The starting design is a nanobody that sits against a DUF1540 domain-containing protein from Eubacteriales, using all three CDR loops and part of its framework. Every structure and binding outcome here is predicted by computer, and none comes from an experiment.

Target sequence: MESTSSAVTMCATVLRVCPCELCVCDHENCQQVLVHTDNACCFRVGQQVCIEFSGAMTRSCPPQITADCVRPVNCCC

Starting binder: EVQLVESGGGVVQPGGSLRLSCAASGFTFSLHTMYWYRQAAGIERELIASINSRGSTLYVDSVKGRFTISRDNSENTMYLQMNSLRAEDTGLYYCARRRRIEGEVILFEMYWGQGTLVTVSS

A model of the two together, with the target as the first chain:
Amino acid sequence: MESTSSAVTMCATVLRVCPCELCVCDHENCQQVLVHTDNACCFRVGQQVCIEFSGAMTRSCPPQITADCVRPVNCCC
Amino acid sequence: EVQLVESGGGVVQPGGSLRLSCAASGFTFSLHTMYWYRQAAGIERELIASINSRGSTLYVDSVKGRFTISRDNSENTMYLQMNSLRAEDTGLYYCARRRRIEGEVILFEMYWGQGTLVTVSS
């Protein structure tokens, strides 16, 4: 049950907001990732976020994760 | 074999400064984004700053302008300079690194250090 335990953080910039989904750019390598989350509507394009998830990511195109929690953060840009 | 060892924590008065260090071994430090987290009592561990392999930094609002993250790849060490410390900065400070594991799906996990305690009190 990977959705109930999260020790992994992905820091990212929001590229697109869709119902129950965010497309983000992973800060680690600028990889686009599709993030499934219940609170997608709370974010805006260009917003920096911290995503907590199980650590599992699909090999699809783009890769997908399911967020346990998405929180805004700010960066120096 | 991967080790992250934090140091530099201590007790300081409000408005004071501390410099934390994270000594890394067991991996190619220069290729990895490094993170600082903190954990206050009764609260989940929170990201406070990160620095990628090219030196680009990210800070959360609560520390922006007061904390500076840096790295010295020749010493395999990351630093956190903390200025203008406040009582709410009290907690355990951890350095961390994200690990990727290939399989049927891609699996990420975080390597954590043991933490160094920072106490801000008068």
């Amino acid at each position: 049950m990977e959705s109930t335990s999260s020790a992994v953080t992905m820091c990212a910039t929001v590229l697109r907001v869709c119902p129950c989904e965010l497309c983000v750019c992973d800060h680690e390598n600028c990889q686009q990732v599709l993030v499934h989350t219940d609170n997608a509507c709370c974010f805006r394009v260009g917003q920096q976020v911290c995503i907590e998830f199980s650590g599992a990511m699909t090999r699809s195109c783009p890769p997908q994760i399911t967020a346990d929690c998405v929180r805004p953060v700010n960066c120096c840009c | 074999e991967v080790q992250l060892v934090e140091s530099g924590g201590g007790v300081v008065q409000p408005g004071g400064s501390l410099r934390l260090s994270c000594a890394a071994s067991g991996f190619t430090f220069s290729l990895h984004t490094m993170y600082w987290y903190r954990q206050a009592a009764g609260i989940e561990r929170e990201l406070i700053a990160s620095i990628n392999s090219r030196g680009s930094t990210l800070y959360v609002d609560s520390v922006k302008g007061r904390f500076t993250i840096s790295r010295d790849n020749s010493e395999n060490t990351m630093y956190l300079q903390m200025n203008s410390l406040r009582a709410e900065d009290t907690g355990l400070y951890y350095c961390a690194r994200r690990r990727r594991i290939e399989g049927e799906v891609i699996l990420f996990e975080m390597y954590w250090g043991q933490g160094t305690l920072v106490t801000v009190s008068s």

Residues are numbered sequentially along each chain, not by an antibody scheme. In CDR3, the binder's I106 and F108 pair backbones with target M57 and G55, while its E102 and R98 form salt bridges with target R59 and D26. CDR1 hydrogen-bonds to target E28, the framework meets target T9 and C50, and CDR2 lies along the target's tail, around V73 to C76. Each trial edits the template, meaning the best design so far.

What happens with E102D and F108V in CDR3, where E102 pairs with target R59 and F108 rests on target F53, G55 and M57? Predicted affinity holds about level, and the template stays. D102 makes no steady contact, but V108 keeps the packing and backbone bond and adds target V8. This suggests that neither the salt bridge nor the aromatic ring is essential in this design.

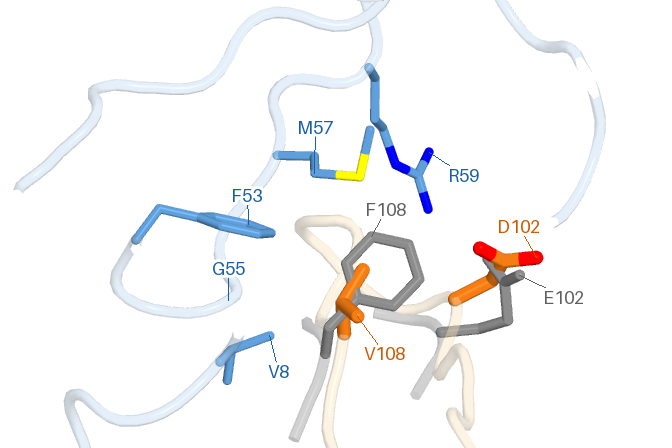
F108V and E102D, with old side chains gray, new ones orange, and target V8, F53, G55, M57 and R59 blue. Here and below, any dashes link polar atoms that lie close in one sampled model; the discussion ignores those that don't recur across predictions.

Binder T57 in CDR2 grazes target C76, and L107 in CDR3 lies against target G55. How do T57A and L107I fare? Predicted affinity rises, and both edits enter the template. I107 now packs against target A56, while A57 lightly brushes target N74 to C76. The branched isoleucine may fit the target loop better, though either edit could be responsible. The gain comes despite binder Y35 losing its hydrogen bond to target E28.

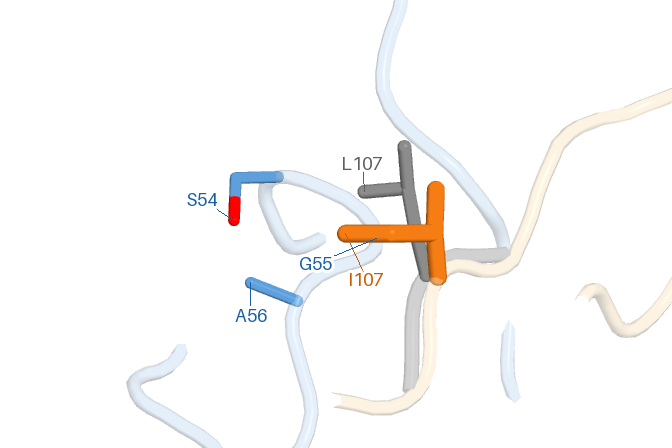
L107I beside target S54, G55 and A56.

What follows from H32N and T33K, replacing CDR1 residues that both hydrogen-bond to target E28? Predicted affinity falls, so the template is kept. No reliable binding arrangement emerges. Lysine might seem a natural partner for glutamate, but the pair of edits may disturb the close hydrogen bonding there.

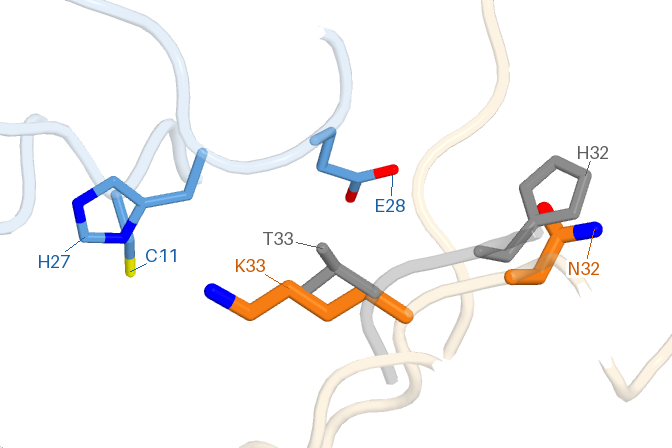
T33K and H32N near target C11, H27 and E28.

In CDR2, L58 contacts target C11, Q48, V73 and C75, and Y59 pairs backbones with target N74. CDR3's R100 skims target N29, Q31 and M57. What do L58F, Y59D and R100Y do together? Predicted affinity falls sharply, and the set is dropped. The binder cannot be placed with confidence, so no contacts show which edit is at fault.

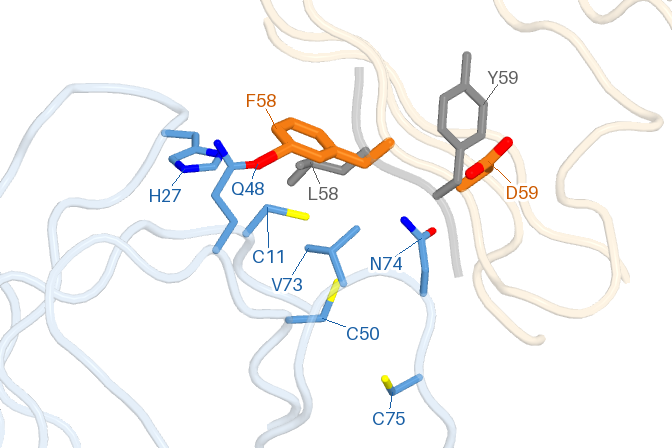
L58F and Y59D among target C11, Q48, V73, N74 and C75.

How does the binder respond to A57S and R98N, given that A57 only brushes the target's tail, while R98 in CDR3 bridges to target D26 and leans on target V8 and E28? The result is a steep fall in predicted affinity, and neither edit is kept. The bound position is uncertain. A likely cause is that short, neutral asparagine cannot replace arginine at this acidic patch.

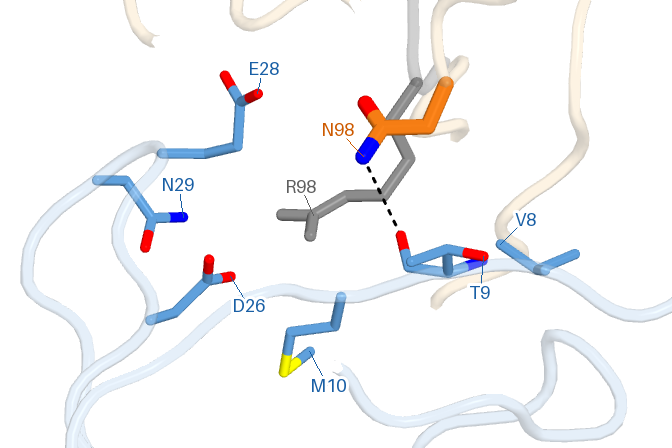
R98N with target V8, D26 and E28.

What about L58F with V105I? Binder L58 sits on target C11, Q48, V73 and C75, and V105 in CDR3 just reaches target M57 and R59. This pair raises predicted affinity and joins the template. F58 gives up target C11 but adds target H27 and N74, and I105 gains a faint contact with target A56. Extra nonpolar surface at either site may help. Phenylalanine at 58 is evidently tolerated, which points to Y59D or R100Y in the earlier loss.

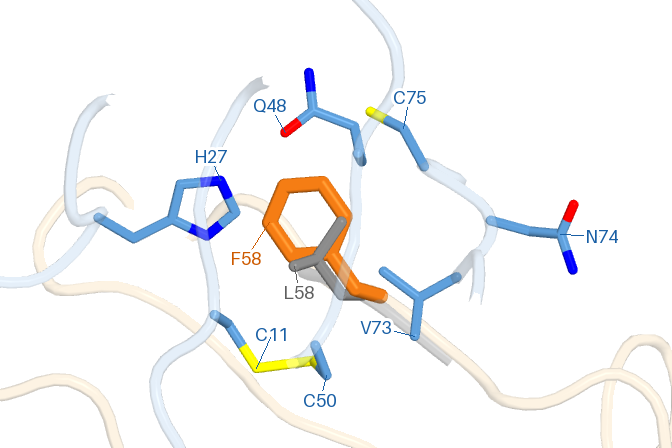
L58F amid target H27, Q48, V73, N74 and C75.

Binder R100 lies at the edge of target N29, Q31 and M57, and I107 rests on target A56. Where do R100Y and I107D lead? Predicted affinity falls a long way, leaving the template as it is. There is no dependable model of the complex. A charge against alanine's methyl group could be costly, but R100Y may also contribute.

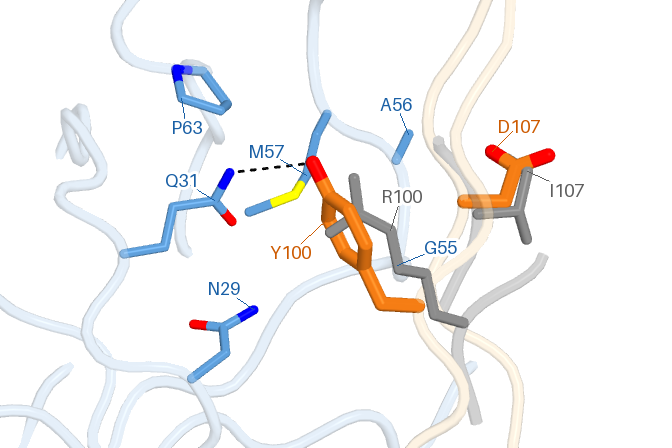
R100Y and I107D near target N29, Q31, A56 and M57.

What is the effect of E104R and I106L in CDR3, where E104 grazes target R59, and I106 packs against target M57 and R59 while bonding to the M57 backbone? A large fall in predicted affinity rules the pair out. No clear binding mode is found. Arginine may repel target R59, and leucine may suit the backbone pairing less well.

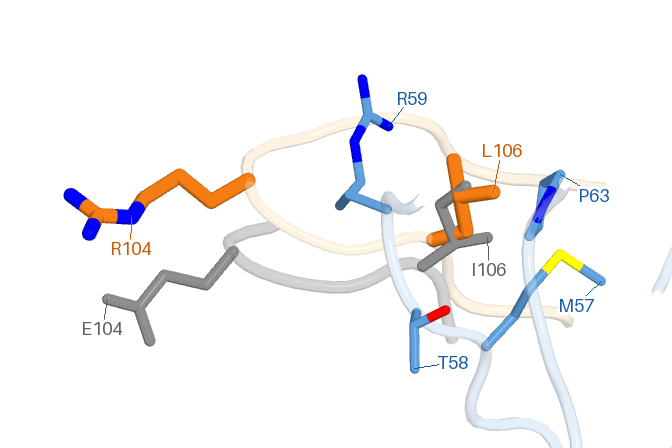
I106L and E104R beside target M57, T58 and R59.

And if I106L, at that same contact with target M57 and R59, comes with E109L, whose glutamate lightly touches target V8? Predicted affinity again falls heavily, and both edits are discarded. The binder's placement is unresolved. The shared I106L is the natural suspect, since isoleucine's branch near the backbone favors an extended chain, but it is never tested alone.

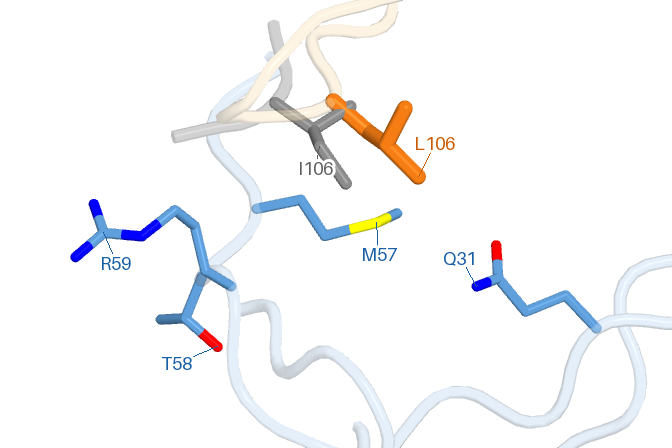
I106L with target Q31, M57, T58 and R59.

Binder T33 hydrogen-bonds to target E28, F58 covers target H27, Q48 and V73 to C75, and E104 brushes target R59. What comes of T33Y, F58L and E104D? Predicted affinity rises, making this the template. Y33 packs against target H27 and E28 and bonds to the H27 backbone, L58 keeps target Q48, V73 and N74, and D104 stays peripheral. Binder H32 loses its bond to target E28, but Y35 gains one and R98 adds a salt bridge there, while R100 bonds to target Q31. This reorganized patch plausibly explains the gain, though no edit is isolated.

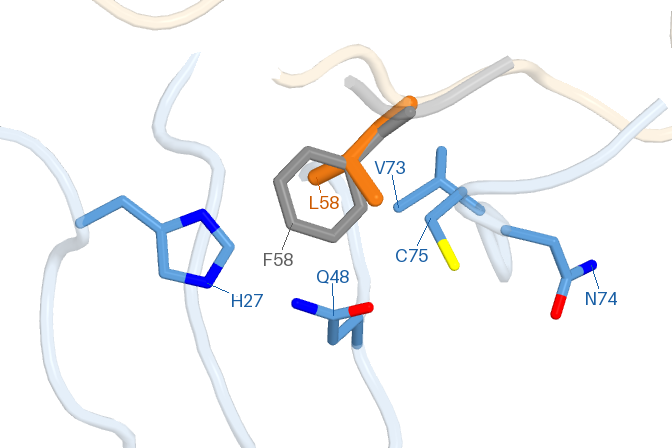
F58L among target H27, Q48, V73, N74 and C75.

How do Y59V and I105W compare, when Y59 pairs backbones with target N74 and I105 only skims target A56, M57 and R59? They lower predicted affinity and are not carried forward. V59 keeps the backbone bond and meets target C76, W105 packs against target A56, M57 and T58, and binder A57 gains a backbone bond to target C76. These added contacts do not explain the fall.

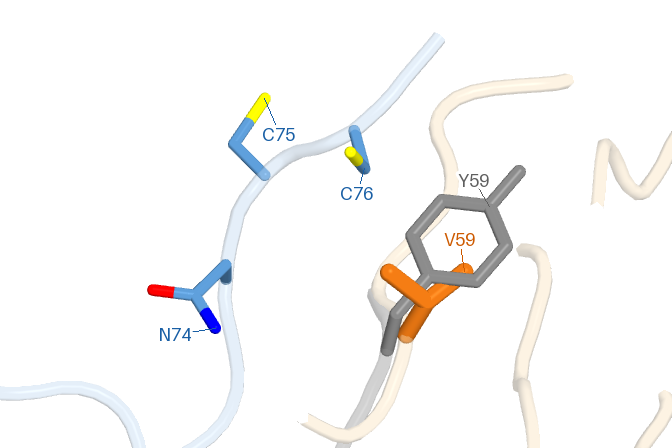
Y59V beside target N74, C75 and C76.

Binder L58 rests on target Q48, V73 and N74, and E102 pairs with target R59. What do L58N and E102D bring? Predicted affinity falls steeply, and the template stands. D102 keeps the salt bridge, while N58 leaves leucine's partners to hydrogen-bond with the backbone of target C75. Lost nonpolar packing at 58 seems the likelier cause.

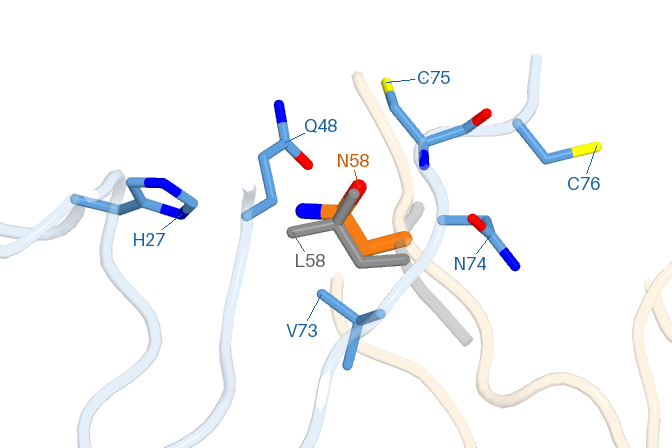
L58N near target Q48, V73, N74 and C75.

What results from A57F and F108N, where A57 grazes target N74 and C75, and F108 lies on target F53, G55 and M57? The fall in predicted affinity is large, so neither stays. F57 reaches target C76, and N108 bonds to target G55 but loses target M57. Binder E46 loses a salt bridge with target R71, and L58 parts from target Q48 and N74. Bulk at 57 may shift the tail, and a polar amide probably suits the nonpolar site at 108 poorly.

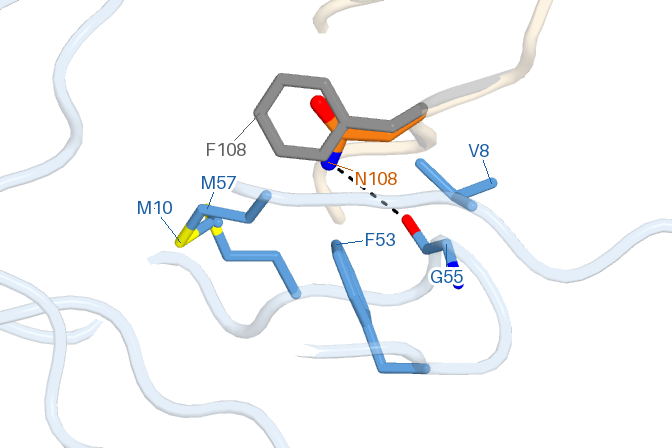
F108N with target V8, F53, G55 and M57.

Binder Y33 holds target H27 and E28, A57 brushes the target's tail, and F108 covers target F53, G55 and M57. What if Y33T, A57T and F108Y are combined? Predicted affinity falls far below that of the template, which is retained. T33 loses target H27, T57 pairs backbones with target C76, and Y108 keeps phenylalanine's contacts. The same contacts of binder E46 and L58 disappear again, so changes around both CDR1 and the tail may be to blame.

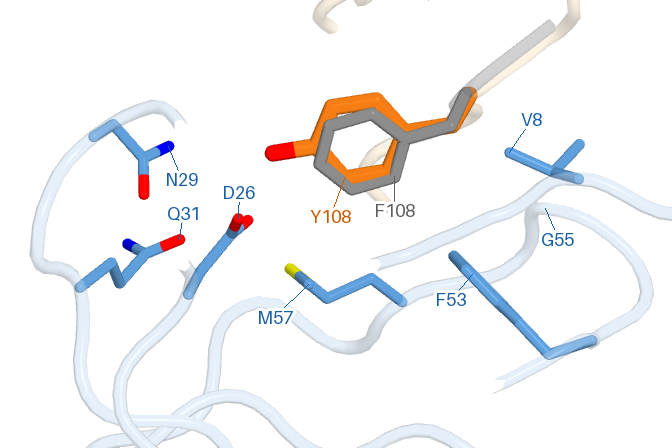
F108Y amid target V8, F53, G55 and M57.

How do A57Y and R100Y turn out, with A57 just reaching target N74 and C75, and R100 hydrogen-bonded to target Q31? Predicted affinity falls greatly, and the edits are set aside. No trustworthy pose shows why. Every trial containing R100Y ends this way, hinting that arginine matters, although tyrosine could also crowd position 57.

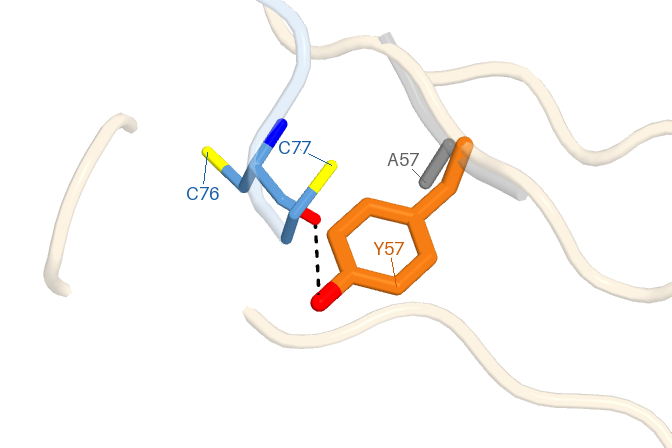
A57Y beside target C76 and C77.

What do I105F and F108G do, given I105's light contact with target A56, M57 and R59, and F108's seat on target F53, G55 and M57? They bring a sharp fall in predicted affinity and are rejected. The complex is too uncertain to read. Glycine removes the side chain and loosens the backbone, which may undo this part of CDR3.

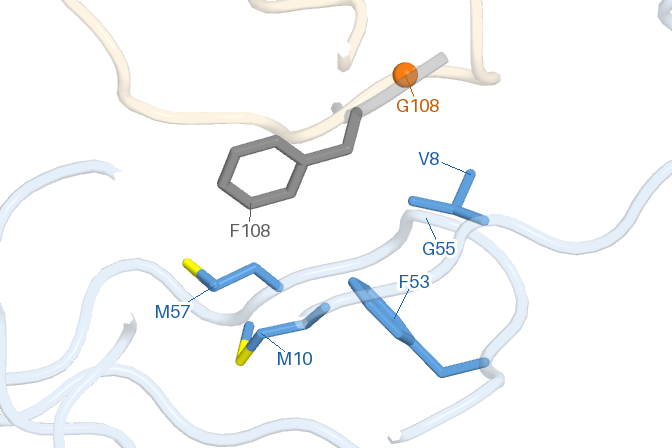
F108G near target V8, F53, G55 and M57.

Binder Y33 lies against target H27 and E28, while E102 bridges to target R59 and D104 grazes it. What happens with Y33T, E102D and D104E? Predicted affinity falls by a wide margin, and the template is unchanged. Both acidic positions keep their contacts, but T33 scarcely reaches target E28. Binder E46 also loses target R71, and L58 loses target N74. Removing the tyrosine is the most plausible cause, though unproven.

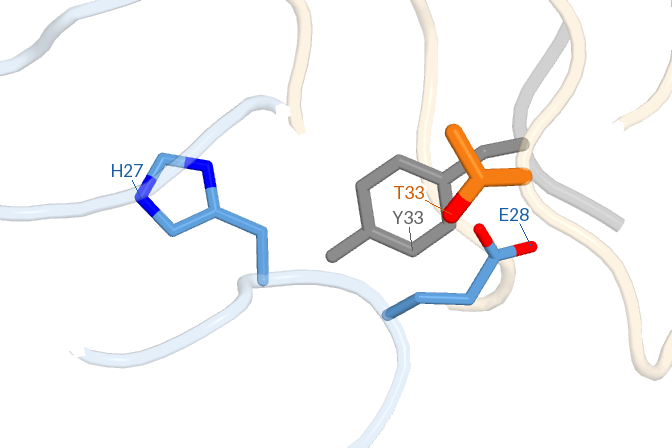
Y33T with target H27 and E28.

The best design overall comes from the tenth trial and differs from the start by T33Y, T57A, E104D, V105I and L107I. Its predicted affinity is far higher than the starting design's, and its modelled interface is moderately confident.

Final binder: EVQLVESGGGVVQPGGSLRLSCAASGFTFSLHYMYWYRQAAGIERELIASINSRGSALYVDSVKGRFTISRDNSENTMYLQMNSLRAEDTGLYYCARRRRIEGDIIIFEMYWGQGTLVTVSS

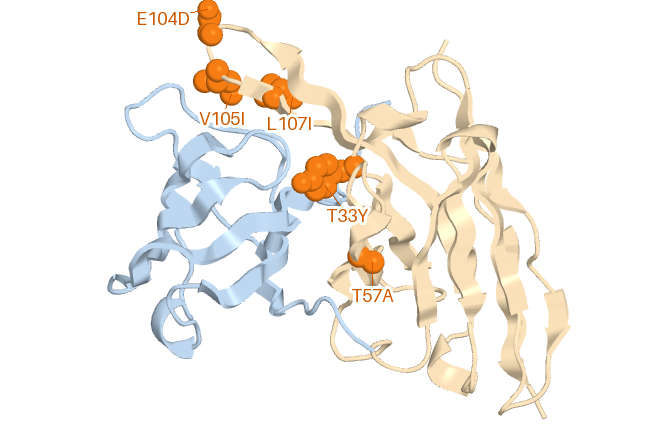
The final complex, with the target pale blue, the binder pale orange and the side chains that differ from the start as orange spheres.

For this target, the predictions favor a CDR3 that pairs backbones with target G55 and M57 and brings nonpolar side chains to that loop: isoleucine at binder positions 106 and 107, and phenylalanine at 108, where valine also appears tolerable. Around target D26 to Q31, they favor binder R98 for its positive charge, Y33 for packing and hydrogen bonding, and Y35 and R100 as hydrogen-bond donors. Along the target's tail, they prefer a small alanine at binder 57 and leucine or phenylalanine at 58, with Y59 pairing to the backbone of target N74 and framework E46 bridging to target R71. Binder E102 complements target R59 but seems less critical.

Because every trial combines edits, the cautions are inferences too. The predictions argue against polar residues at binder 58, asparagine or glycine at 108, leucine at 106, an acid at 107, bulky rings at 57, and giving up the arginines at 98 and 100. Added contacts alone do not ensure higher predicted affinity.